A tryptophan on a β-strand, with lysine and arginine side chains close by, marks one end of the binding site on the target, a bacterial DUF4102 domain-containing protein. From there the site follows a basic helical stretch to a patch of leucine and aromatic residues. The structures described here are predictions, and every verdict on binding is computed from them rather than measured.

The target sequence is: MPLSDTSIRNAKSPEKPIKLADGGGLYLLLKPNGAKWWRLDYRFAGKRKTLSMGVYPEVGLKAARDKRDEAKRLLTDGIDPGENRKIQKAARTERAENRLHIYWIS

The starting design, a 79-residue minibinder, is: QNAAAGGGAYARRRRLFRRYQQLALYLLYLRRRYARRLEQRQQQGGQQNQDEEDELEIIIDIIDDMIDIALEAMAALLA

In silico complex, binder last:
């Protein structure tokens, strides 16, 4: 059964980590310390992979589902969502470094 | 109009710009250290390493957001 905002807010911290599934490989990992982490399990090129999707409540249920749906579109296009994230983060860092170099030279 | 008053505000904006620039450079340094550790954990694998990978990814995401904020502040001080 899919998650709801109410079920997530009311979930009590377990003694051992548990997974609360939302479907399509998306789940909320509840840790004993009260942390609630979004993860997506998926397959690419015959391998099982797990992708971190953020921390509840900063990343809410709708946002986590949107991230899952984006990852599934990448998979449909033959693109590994994990590798795509690494590429996007590297590009972000390169832009930041370039802007700082411009300010330094100027 | 008020050259003396404008000079003071100009100097304050320049000091703020340099402080944000220093912050962004330090954040990039920290980001490189955390990114290197994340790569090491990803190469090792294992279930324990997945939790640390998740934690490192969150730390890096926060640092990236802070870098963007600093860069936007610098751009605003130039406008």
């Amino acid at each position: 059964m899919p998650l709801s905002d109410t079920s997530i807010r009311n979930a009590k911290s377990p003694e051992k980590p548990i997974k609360l599934a939302d479907g399509g490989g998306l789940y909320l990992l509840l840790k004993p310390n009260g942390a609630k982490w979004w993860r997506l399990d998926y397959r690419f090129a015959g391998k099982r992979k797990t992708l971190s999707m953020g921390v509840y409540p900063e990343v809410g249920l709708k946002a986590a589902r949107d991230k899952r749906d984006e990852a599934k579109r990448l998979l449909t296009d033959g693109i590994d969502p994990g590798e795509n994230r690494k590429i996007q983060k590297a590009a972000r860092t390169e832009r930041a470094e370039n802007r700082l170099h411009i300010y330094w030279i100027s | 109009q008020n050259a003396a008053a404008g000079g003071g505000a100009y100097a304050r904006r320049r000091r703020l710009f340099r402080r944000y620039q220093q912050l962004a450079l330090y954040l990039l340094y920290l980001r490189r250290r955390y990114a290197r550790r994340l790569e090491q954990r990803q190469q090792q694998g294992g279930q324990q390493n997945q939790d640390e990978e998740d934690e490192l990814e969150i730390i890096i995401d926060i640092i990236d957001d802070m870098i963007d904020i600093a860069l936007e502040a610098m751009a605003a001080l130039l406008a």

The binder meets the target with two helices, the first rich in arginine and the second strongly acidic. Each design is compared with the parent sequence, meaning the best found up to that point. Mutated residues always belong to the binder, and the partners named for them belong to the target.

The first design carries Q21G, in the first helix, where the glutamine grazes L100, Y103 and W104. This mutation is expected to help, and the design becomes the parent sequence. The glycine itself touches little, but binder L71 and A75 now lie against target Y103, and binder M74 against W104, while binder L28 leaves L100. Removing the side chain probably makes room for the second helix to settle onto the aromatic residues.

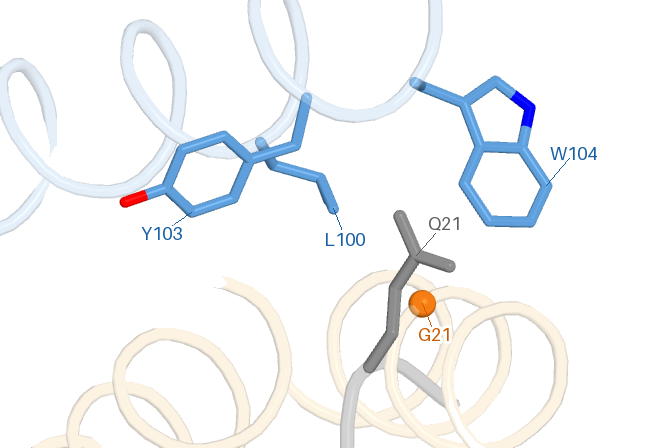
Q21G beside target L100, Y103 and W104, with the old side chain in gray, the new one in orange and target residues in blue. These views use one predicted model apiece and draw its polar contacts as dashes; the text counts only contacts that most of the models share.

F17M+E57Y replaces a first-helix phenylalanine resting on Y103 and a second-helix glutamate paired with K89. Predicted binding is essentially unchanged, and the parent sequence stays. The methionine only skims Y103, the tyrosine lies along R85 and K89, and binder M74 loses target W104. New packing may offset the lost salt bridge, although the two mutations cannot be judged separately.

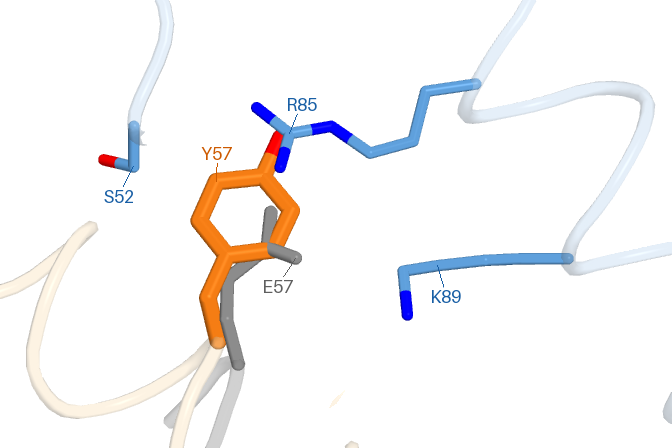
E57Y with target S52, R85 and K89.

Q22I alters a first-helix glutamine at the fringe of W104. It makes no real difference to predicted binding and is not kept. The isoleucine is just as marginal a neighbour, so its greater hydrophobicity apparently goes unused.

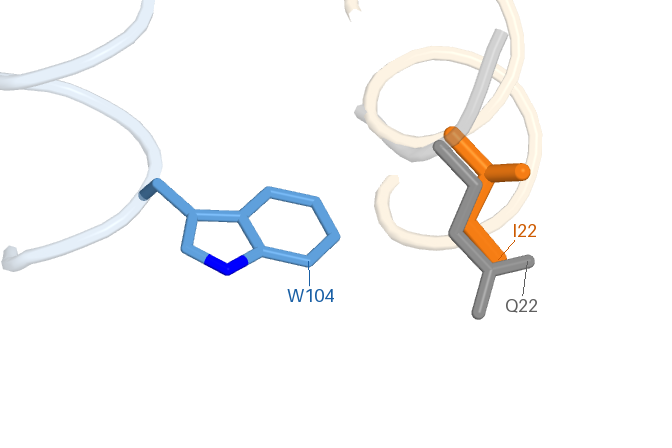
Q22I next to target W104.

In the second helix, D64E+L71W changes an aspartate lying against R92 and a leucine nestled among A96, R99, L100 and Y103. Predicted binding is sharply reduced, and the design is rejected. The complex can no longer be modelled with confidence, so its contacts are unknown. An indole ring may be too large for the leucine's niche, but the longer acid could also contribute.

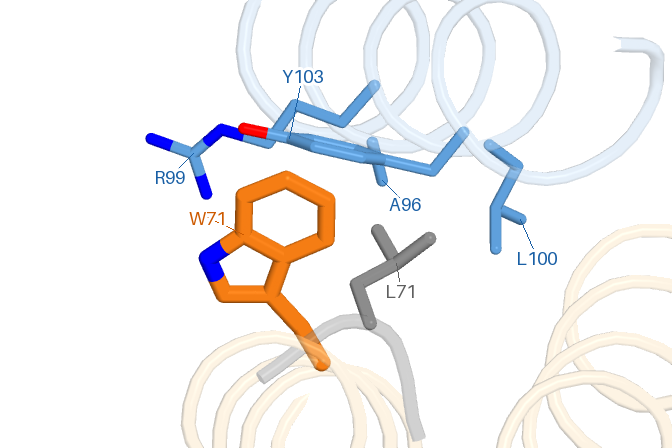
L71W with target A96, R99, L100 and Y103.

R18K exchanges one base for another in the first helix, where the arginine brushes W104. With predicted binding about level, the parent sequence stands. The lysine retains the charge and the glancing contact, and binder I58 slips off target W37 at no evident cost.

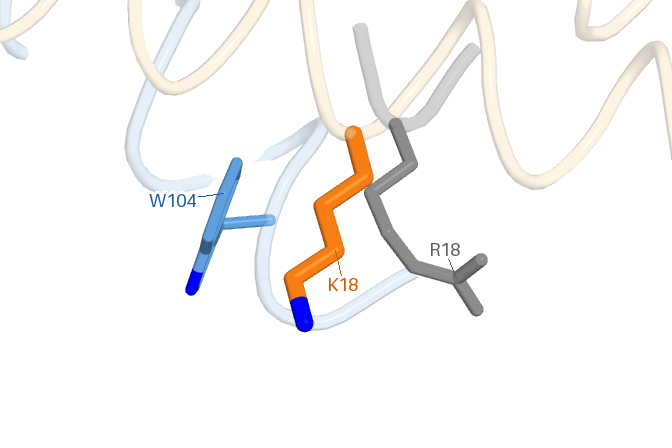
R18K near target W104.

I69Q concerns a second-helix isoleucine with no stable partner. The mutation is expected neither to help nor to hurt, and is dropped. The glutamine also stays clear of the target, which probably explains the tolerance, even though binder R31 and A75 lose their packing on target T93 and Y103.

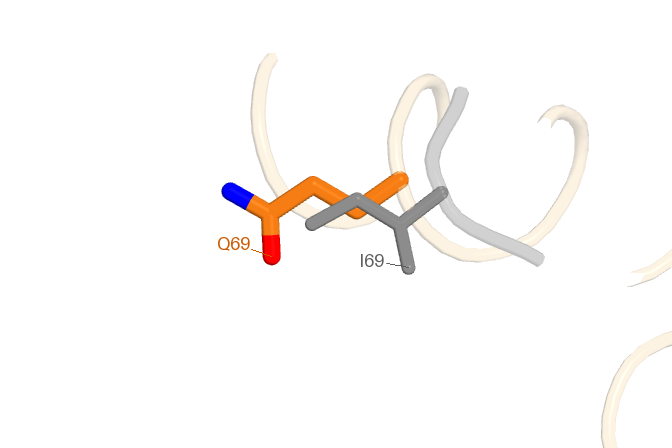
I69Q, with no target residue near enough to be drawn.

I58V+E72D shortens two side chains in the second helix, an isoleucine on W37 and a glutamate in a salt bridge with R99. Predicted binding is greatly improved, and both mutations enter the parent sequence. The valine and aspartate keep those same partners, while binder F17 reaches target W104 and binder L71 gains a backbone hydrogen bond with R99. Shorter side chains of the same character may let the helix sit closer, but neither mutation can be credited alone.

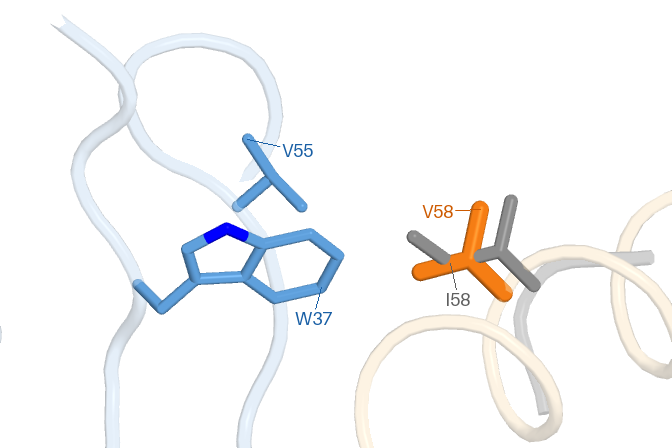
I58V with target W37 and V55.

G6S+E57Y combines a loop glycine that lacks any lasting contact with the glutamate that now bridges R85 and K89. The pair is expected to hurt and is discarded. The serine finds no partner, the tyrosine lies against S52, R85 and K89, and binder F17 leaves target W104. A neutral ring may be a poorer match for this basic spot than a carboxylate. However, E57Y was tolerated alongside F17M in an earlier parent sequence, so the background or the serine may matter too.

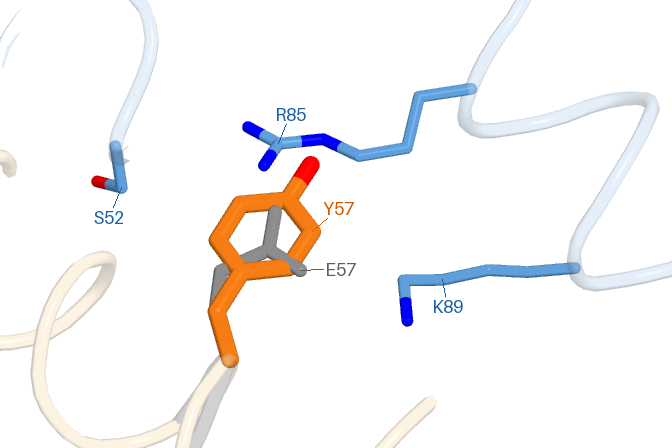
E57Y alongside target S52, R85 and K89.

Q47E adds a negative charge in the second helix, at a glutamine with no consistent contact. Predicted binding hardly moves, so the glutamine remains. The glutamate is likewise unpaired, which may be why it offers nothing. Binder F17 and R32 lose their contacts with target W104 and E97 without apparent penalty.

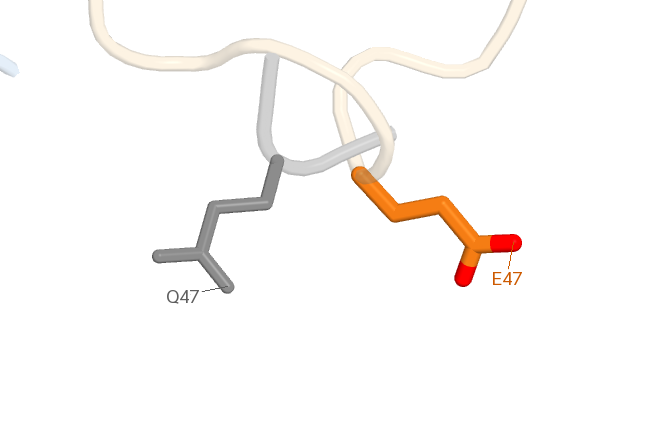
Q47E, with the old binder laid onto the new pose and no target residue close enough to show.

L25V+D54N involves both helices. The leucine rests on L100 and W104, while the aspartate lies on W37, forms a salt bridge with R39 and hydrogen-bonds to S52. The design is expected to hurt binding severely and is set aside. The valine reaches only L100, and the asparagine touches W37 and R39 without either polar bond. Nearby, binder Q50 trades its contacts with target R39 and S52 for a hydrogen bond to T50, and the salt bridge to target K31 passes from binder D51 to E55. Both the disturbed polar network and the thinner hydrophobic packing are plausible causes.

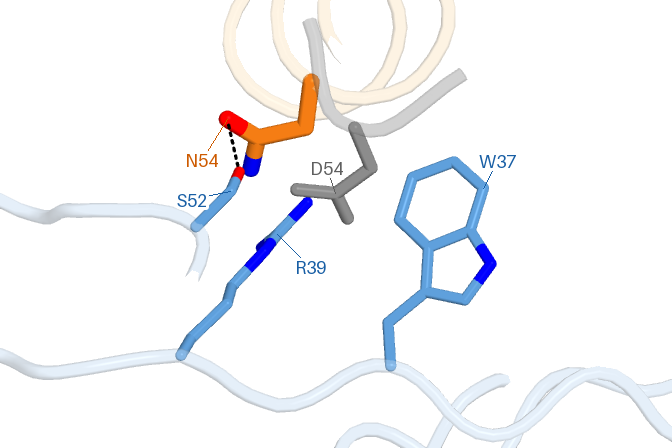
D54N with target W37, R39 and S52.

R18A+Q50D removes the arginine at the edge of W104 and a second-helix glutamine that lies across R39 and T50 and hydrogen-bonds to S52. Predicted binding is reduced, and neither mutation is retained. The alanine still borders W104, but the aspartate makes only faint contact with R39. Binder D51 gains packing on target K31, and binder F17 loses W104. The aspartate seems too short to do the glutamine's work despite a suitable charge, though R18A may share the responsibility.

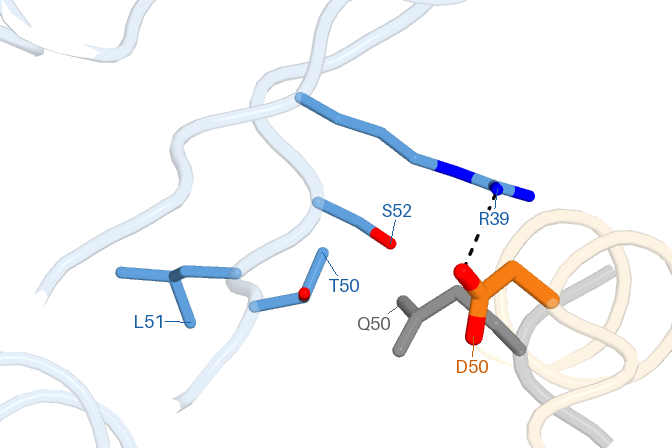
Q50D with target R39, T50, L51 and S52.

L25M revisits the leucine on L100 and W104. Predicted binding is much the same, and the leucine stays. Methionine covers both partners, suggesting that a hydrophobic side chain with enough reach can serve here whatever its exact shape.

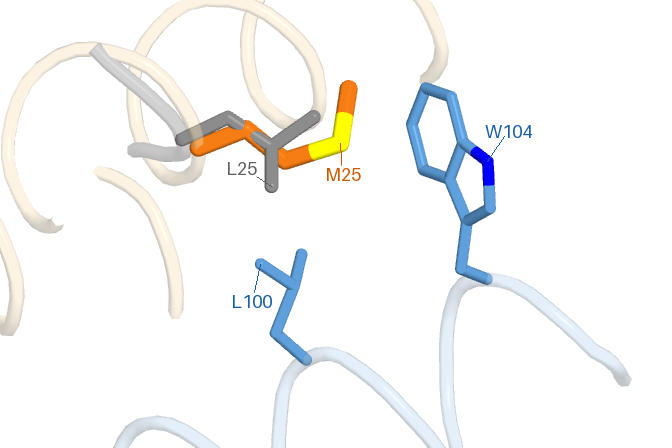
L25M with target L100 and W104.

E53I replaces a second-helix glutamate that only just meets S52. Here predicted binding is improved, giving a new parent sequence. The isoleucine has equally little contact with S52, and the visible gain is a hydrogen bond from binder Q47 to target T50. Removing an unpaired charge from a crowded acidic stretch may steady the helix, but the contacts do not fully explain the result.

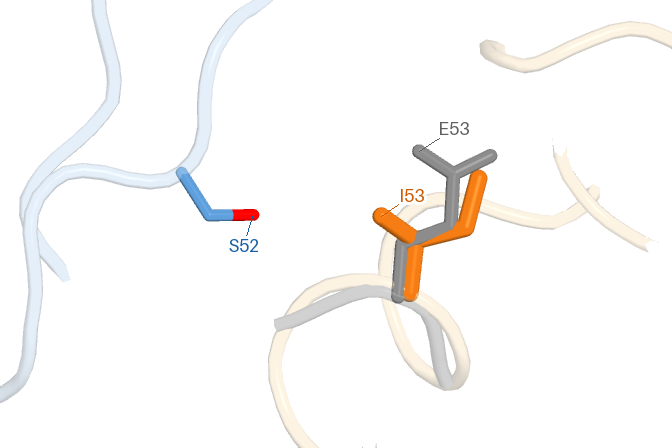
E53I beside target S52.

Q42E acts on a first-helix glutamine in marginal contact with K86. No appreciable change in binding is predicted, and the mutation is not adopted. The glutamate does form a salt bridge with K86, but a peripheral ion pair may barely repay the cost of displacing water.

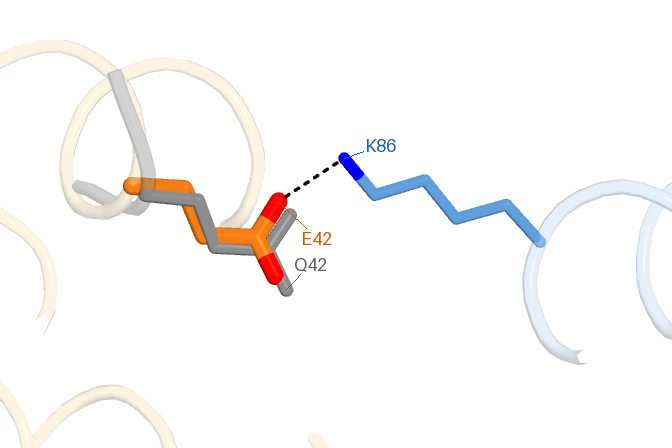
Q42E with target K86.

Q22L returns to a glutamine that, in the present parent sequence, lies against W104. Predicted binding is again about even, and the glutamine is kept. The leucine takes over the same contact. As with isoleucine earlier, extra hydrophobicity seems to earn nothing at this position.

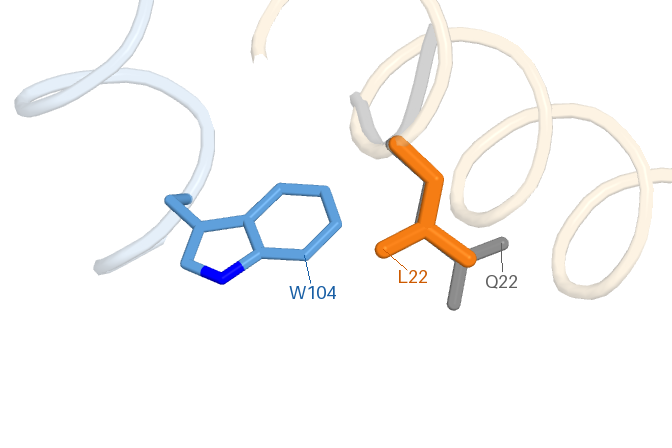
Q22L beside target W104.

Q50N+D61Q alters two second-helix residues, the glutamine spanning R39, T50 and S52 and an aspartate paired with K89. A large reduction in binding is predicted, so the parent sequence is left as it is. The asparagine contacts R39, including through a backbone hydrogen bond, but misses T50 and S52. The new glutamine merely grazes R92, and binder Q47 and E57 lose their bonds to target T50 and K89. Shorter reach at position 50 and the loss of K89's acidic partners probably both count, in unknown proportions.

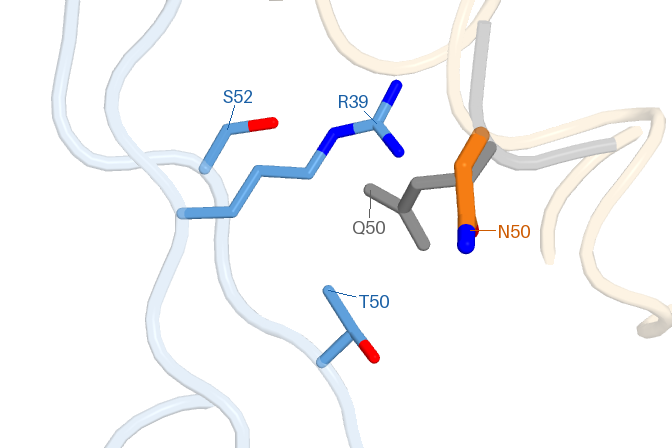
Q50N with target R39, T50 and S52.

E55R reverses the charge of a second-helix glutamate that rests on W37. Predicted binding is effectively unchanged, and the mutation is not carried forward. The arginine still lies on W37, although it brings positive charge close to K31. Packing by the side chain's carbon stem may matter more here than the charge at its tip.

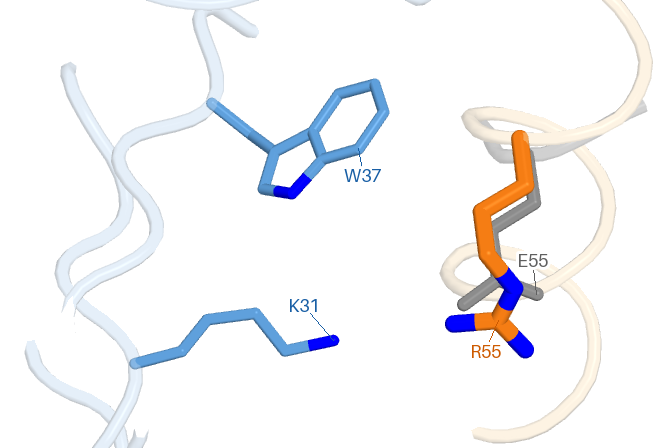
E55R with target K31 and W37.

The best design overall carries Q21G+E53I+I58V+E72D. Its interface is modelled with confidence, and its predicted binding is greatly improved over the start.

Its sequence is: QNAAAGGGAYARRRRLFRRYGQLALYLLYLRRRYARRLEQRQQQGGQQNQDEIDELEVIIDIIDDMIDIALDAMAALLA

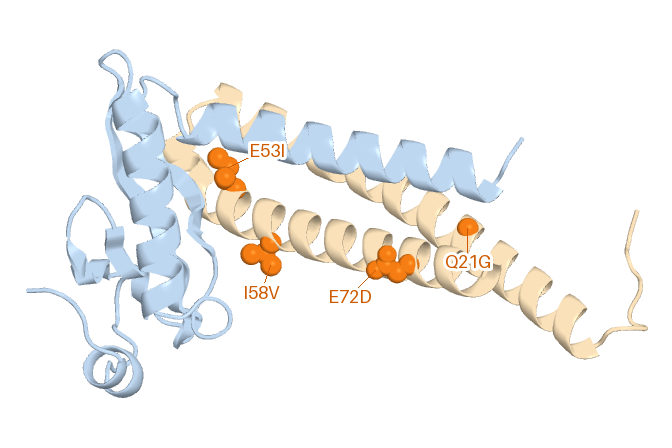
The whole final complex, with the target in pale blue, the binder in pale orange and the side chains that differ from the start as orange spheres.

Against this target, the predictions favor an acidic helix with closely fitted hydrophobic contacts. On the strands, binder D51 and D54 pair with target K31 and R39, a full-length glutamine at binder position 50 reaches target T50 and S52, and a compact valine at 58 rests on target W37. Along the basic helix, binder E57 and D61 meet target R85 and K89, binder D65 and D68 meet R92, and binder D72 meets R99. The target's L100, Y103 and W104 are covered by binder F17, L25, L71, M74 and L78, with glycine at 21 apparently leaving room for them. Isoleucine is preferred to glutamate at binder position 53, whereas added charge at 42 or 47 and added hydrophobicity at 22 bring no predicted benefit.

The changes to avoid, each seen only in combination with another mutation, are shortening binder Q50 or L25, neutralizing D54 or D61, and enlarging L71 and D64 together.